Changing a nanobody's interface with a CYTH domain protein

The target was a CYTH domain-containing protein from Pentatominae, possibly one domain of a longer chain: MSVNKRNIEIKACIKDITELLEKVKSHSDTKEEIIRQEDHFFNAIHGRLKLRILEDDKAQLICYERDDRAGPKLSKYSIALCEDAENMKTVLSTSLGIKGSVKKTRHLFFIKNTRIHVDEVENLGDFIEFEVVLDENQTEEDGKTVAYDLMKLLGVHESDLICGAYMDMILSTKT

The starting binder was a nanobody of 113 residues: DVQLVESGGGLVQPGGSLRLSCAASESNFSKYLRAWYRQGPGEQRELVAVITGDGISNYADSVKGRFTISRDNAKNMVYLLMSNLRPEDTAVYYCNRYGASPWGQGTQVTVSS

Folding the sequences together gives this model.
């Protein structure tokens, strides 16, 4: 029911994933969780639409807006859970057309209220994402400060930040 | 540290062709998406073409049908074959993974009669 959950997110490319994983592990509050994800992107009249296929034929249908700013920024998503992933993919592909697909291995960690993703993305490269989860008492600027402090802690430089969704670059060089 | 060396630029007449090269000095070259960018006089740097590690390519609308990106993973090379060049293609051309610093020196392409 918490449809108004707010996250501050950053995305950056990784130059040395082995070194970065060691740093993240040394600061993580949790044991590493490894998740395989296959994202399929569809044409949409409004916003962006993807189906994230998980294990056991489960999926998440995700609608989101693209923000072209680099660095920490507020993220807005709408998510519907699906249990018939392959048929859902077929239905959406047939009706909307697939723009592209991305397969990744996600290394999941938590540092306090921040979800850390170290992603190995097939044929694209390695990336780190922070998702700073804001509670009711935190402002957008509070979350940006947390993200910036984590960048310093983990050795993620502003020069490594990427703007826009890197999936947009693969699917359309214009967006 | 990754080093990127662009070459192959020059002066060419409208309608002409050039082949740009980019040498990358990094391990796991084939693992990464590669891209060509360009920056015209007084303009922001813009993405021109991308190619995935397994060879899937895409292009900006302004160059579709005229430019071809390719890669040689054995030699750690990325190429941009530019055909039917126009004066508006005049720019410094850069190769990069995602437009993140540092950038190479680039290679100048000038299309003029």

The site on the target spanned three stretches: C13 to K15, N123 to D126, and a partly helical run from S159 to K174. From the binder's CDR1, K31 formed a salt bridge with target D126, Y32 lay against G125, and L33 paired backbones with L124. CDR2 met target N123, I170 and T173, while Y98 in CDR3 rested on target I162, Y166 and M169. Numbering is sequential along each chain and follows no antibody scheme. All structures and outcomes here were computed, and binding was never measured.

The first mutant, T52Q+S101Q, ranked lower than the starting design. T52 in CDR2 had only grazed target N123 and L124, as S101 in CDR3 had K15, S159 and D160. The longer glutamines may have been hard to accommodate, but there was no reliable pose to show it.

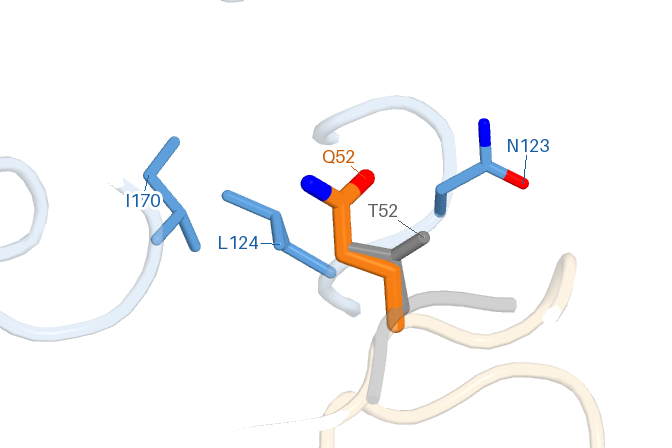
T52Q near target N123, L124 and I170, with the old side chain in gray, the new one in orange and target residues in blue. Here and below, any dashes link polar atoms that lie close in one sampled model; the description keeps to bonds found in a majority of the models.

With D54P+Y59F, both in CDR2, predicted affinity fell sharply. D54 had hydrogen bonded to target N123, and the backbone of Y59 to target T173. Proline lacks a polar side chain and constrains the loop, which may be why the binder could not be placed with confidence.

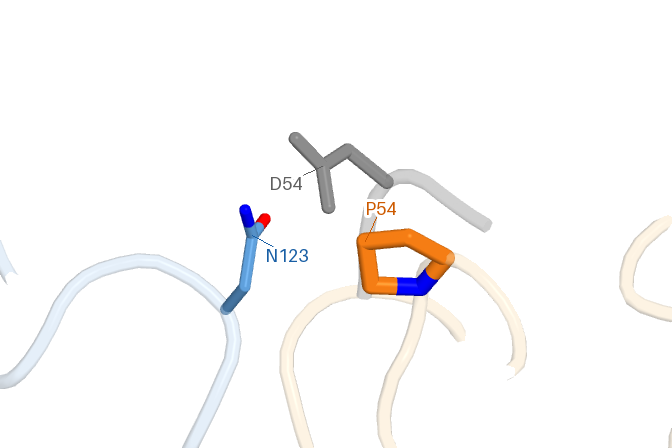
D54P beside target N123.

D54Y+Y59E, at the same positions, was a far poorer predicted binder than the start. A bulky ring replaced the small carboxylate at target N123, and a charge replaced the ring at 59. The pose was uncertain, and either change could have been responsible.

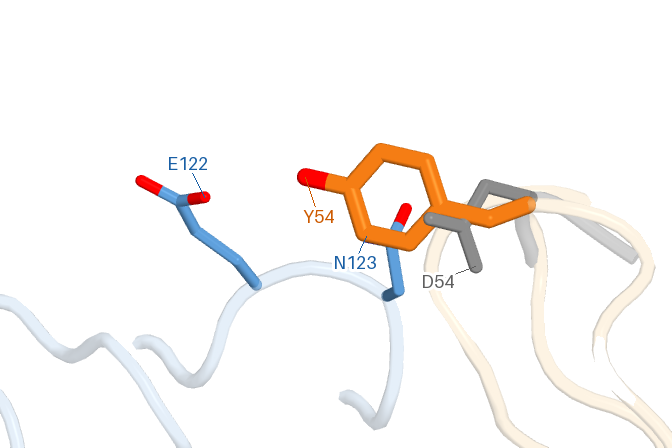
D54Y near target E122 and N123, with the mutant laid onto the earlier design's pose.

G99H+A100L, in CDR3, was computed to be favorable and became the best design so far. G99 had made no stable contact and A100 only faint ones, whereas H99 lay against target I162 and L100 against C13 and K15. Hydrogen bonds also appeared from binder Y32 to target D126, and from binder S101 to target K15 and S159. The larger side chains probably covered surface that the small ones could not reach. Both were carried forward.

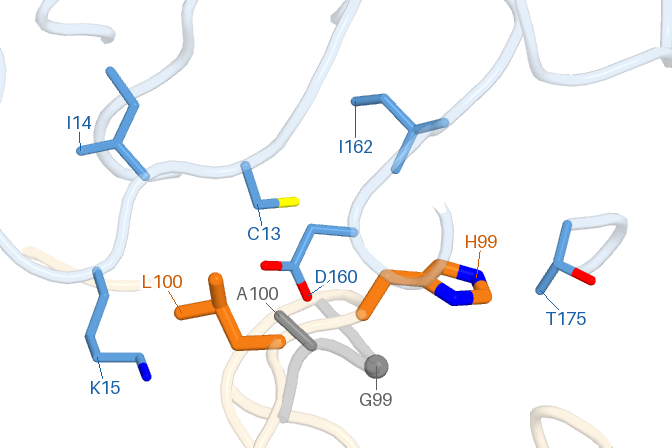
A100L and G99H among target C13, I14, K15, D160, I162 and T175, with the old binder laid onto the new pose.

R97L+L100V ranked lower than that design. R97 in CDR3 had hydrogen bonded to the backbone of target I14, which a leucine side chain cannot do, and the shorter V100 kept target K15 but lost C13. The binder shifted, and its N58 gave up a bond to the backbone of target I170.

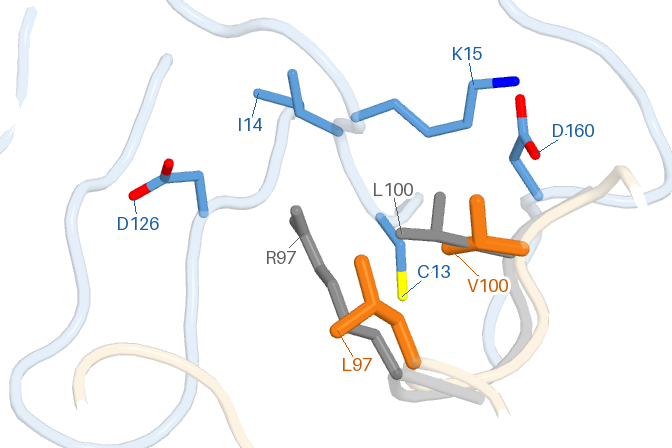
L100V and R97L with target C13, I14, K15, D126 and D160.

S101I+P102S was predicted to be strongly deleterious. S101 had been hydrogen bonding to target K15 and D160 through its backbone, and to S159 and D160 through its hydroxyl, while P102 only brushed K15. No dependable pose emerged, but a branched hydrocarbon seems ill suited to so polar a spot.

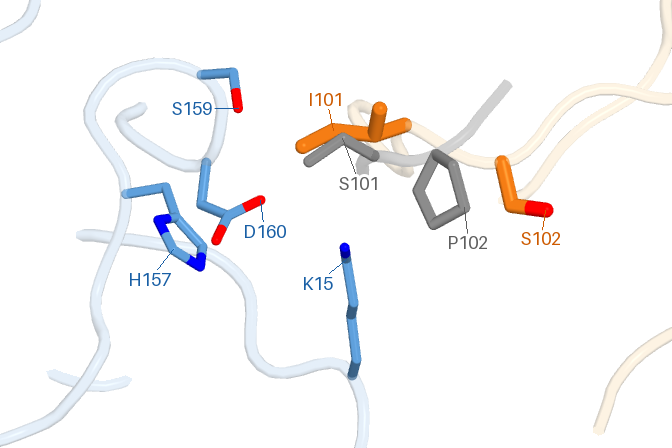
S101I and P102S near target K15, H157, S159 and D160.

Predicted affinity fell with R97S+P102G. Neither new residue held a steady contact, so the bond to target I14 was gone. The binder moved, picking up some packing but losing hydrogen bonds to target D126 and I170. Serine was probably too short to stand in for arginine, and glycine may have loosened CDR3.

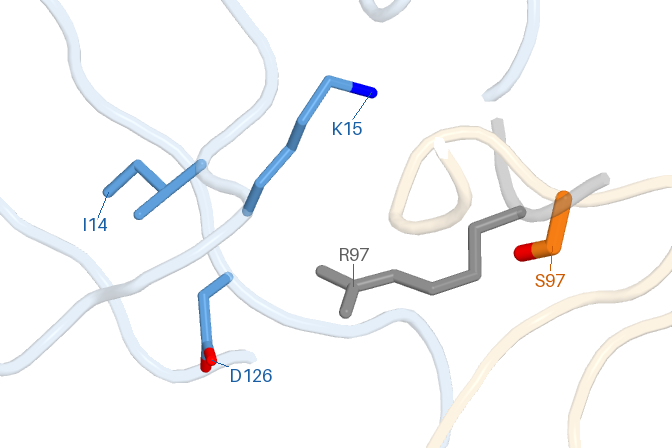
R97S with target I14, K15 and D126.

K31R+N58T was predicted to be neutral and was not kept. R31 retained the salt bridge to target D126, added one to E120 and paired backbones with L124. In CDR2, T58 preserved the bond to target I170 and nestled against I170 and T173. The added contacts did not explain the unchanged ranking.

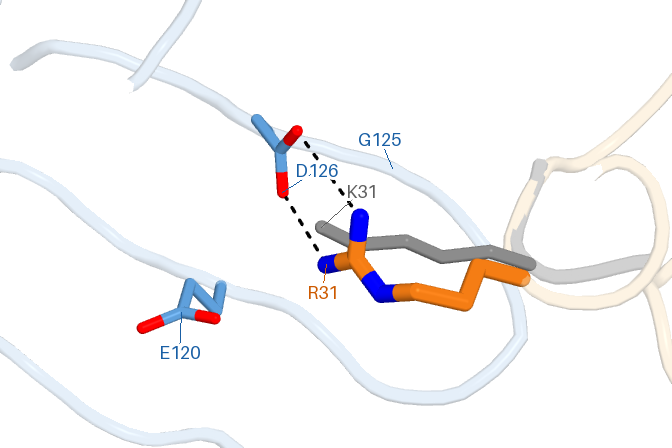
K31R beside target E120, G125 and D126.

L100N+S101R ranked about level with the best design so far, which stayed in place. N100 gave up the leucine's packing on target C13 and K15. R101 lost the serine's backbone bonds but still hydrogen bonded to target S159, and it formed a salt bridge with D160. That charge pair may have offset the losses.

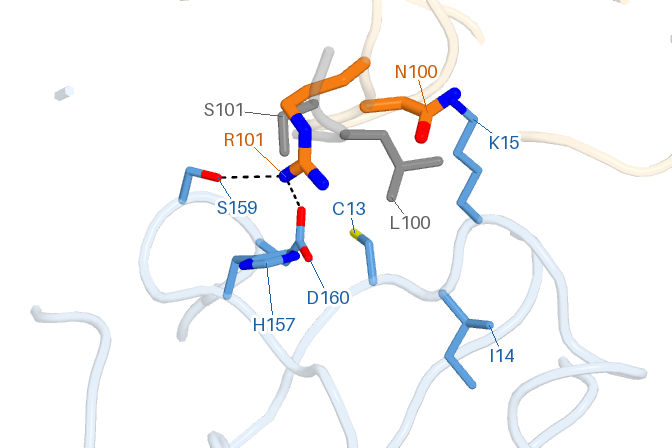
S101R and L100N among target C13, I14, K15, H157, S159 and D160.

Y59S+S101M was computed to be unfavorable. Binder position 59 only skimmed target T173 before and after. M101 kept a backbone bond to target K15 but none to S159 or D160, and binder Y32 let go of target D126. The contacts pointed toward the missing hydroxyl at 101, though that change was not tested alone.

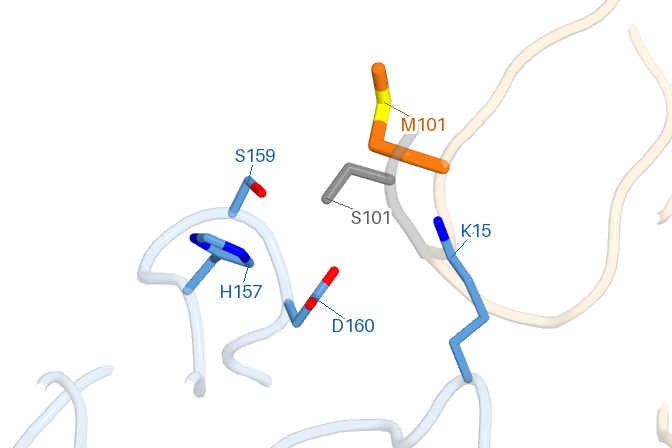
S101M near target K15, H157, S159 and D160.

With G53A+Y98G, predicted affinity rose sharply, and both changes joined the best design so far. A53 in CDR2 kept the backbone pairing with target N123 and added packing against it. G98 surrendered the tyrosine's contacts with target I162 and M169, only grazing C13 and Y166. The binder settled differently, with framework L47 on target Y166 and M169 and binder L33 on target I170, while K31 lost its salt bridge. Removing the ring may have let the nanobody sit better against the helix.

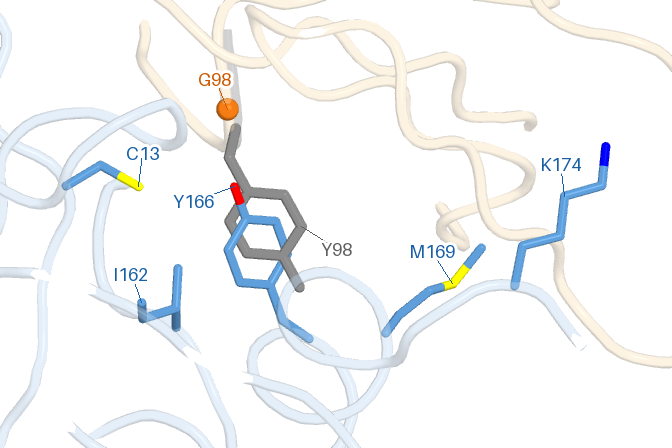
Y98G with target C13, I162, Y166, M169 and K174.

A53G+H99G, which restored two original glycines, ranked far lower than this new design. G53 kept its backbone bond to target N123 but lost the packing. H99 had by now been bonding to the backbone of target S159 and lying against D160, I162 and Y166, where glycine left only glancing contact. Binder S101 also lost its bonds to target D160, suggesting that the histidine helped hold the loop in place.

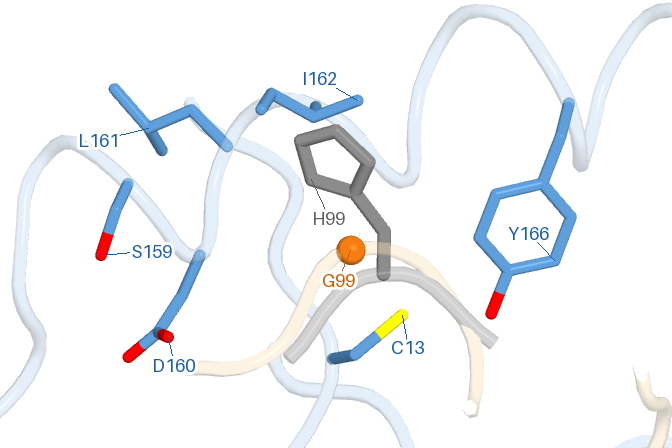
H99G among target C13, S159, D160, L161, I162 and Y166.

L100E+S101A was a much poorer predicted binder, with no trustworthy pose. L100 had been tucked against target C13, I14, K15 and D160. Glutamate would bring a negative charge near D160 just as alanine removed the hydroxyl that bonded to it, a plausible double cost.

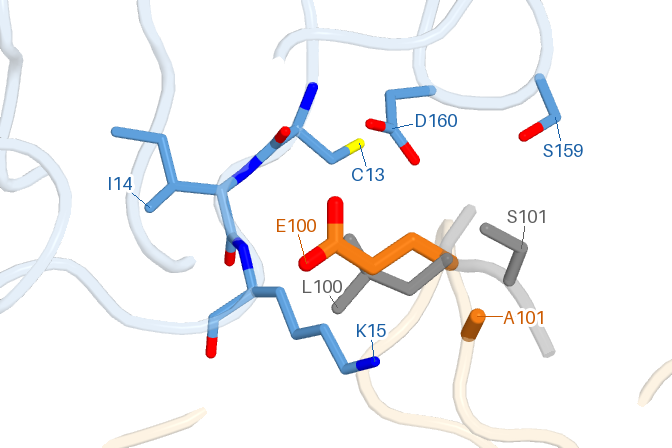
L100E and S101A with target C13, I14, K15, S159 and D160.

Y32G+G98D was computed to be highly unfavorable. Glycine removed the CDR1 ring that covered target G125 and bonded to D126, while aspartate put a charge where G98 had sat close to target C13 and Y166. Either could have hurt, and the pose was too uncertain to say more.

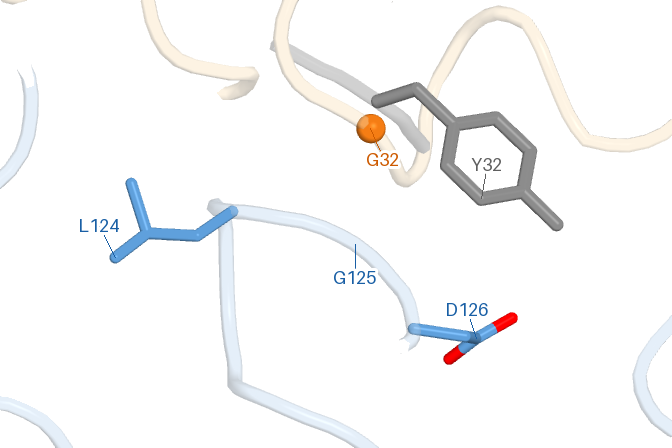
Y32G beside target L124, G125 and D126.

Predicted affinity fell steeply for T52I+R97D, which could not be placed reliably. T52 had leaned on target L124, and R97 had bonded to the backbone of target I14 and K15. Aspartate cannot donate hydrogen bonds as arginine does, a likely cost, while the isoleucine's part remained unclear.

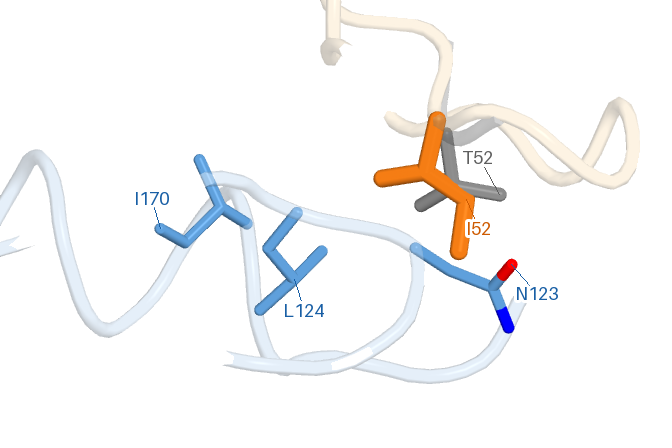
T52I near target N123, L124 and I170, with the mutant laid onto the earlier design's pose.

L33M+S101D was predicted to be deleterious. M33 reproduced the leucine's contacts with target L124 and I170. D101 still bonded to target S159 but sat close to the like charge of D160, and binder H99 lost its packing on target D160 and Y166. Repulsion between the carboxylates was the likelier explanation.

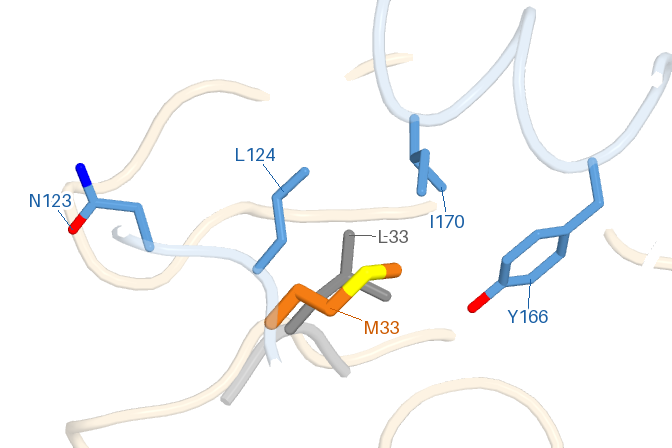
L33M with target N123, L124, Y166 and I170.

The best design overall carried G53A+Y98G+G99H+A100L, ranked far higher than the start and had a confidently predicted interface: DVQLVESGGGLVQPGGSLRLSCAASESNFSKYLRAWYRQGPGEQRELVAVITADGISNYADSVKGRFTISRDNAKNMVYLLMSNLRPEDTAVYYCNRGHLSPWGQGTQVTVSS

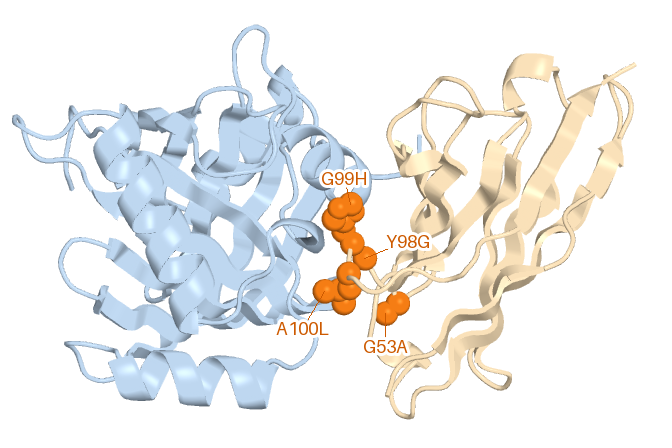
The whole final complex, with the target in pale blue, the binder in pale orange and the side chains that differ from the start as orange spheres.

Because changes came in pairs, the preferences at single positions are inferences. In CDR3, the predictions favored arginine at 97 to reach the backbone of target I14 and K15, glycine at 98, histidine at 99 against target I162 and Y166, and leucine at 100 over target C13 to K15. At 101 they favored a side chain that engaged both S159 and D160 on the target: serine did so, and arginine was tolerated alongside N100. Elsewhere, the modelled interface rested on an aromatic Y32, a hydrophobic L33, small T52 and A53 and a polar D54 along target N123 to D126, with binder L47, V50 and N58 against the helix bearing Y166, M169 and I170.

The predictions disfavored pairs that replaced binder R97 or D54, cut Y32 or H99 back to glycine, gave 101 a glutamine or a nonpolar side chain, or placed an acid at 97, 98, 100 or 101, in the loop that faced target D160.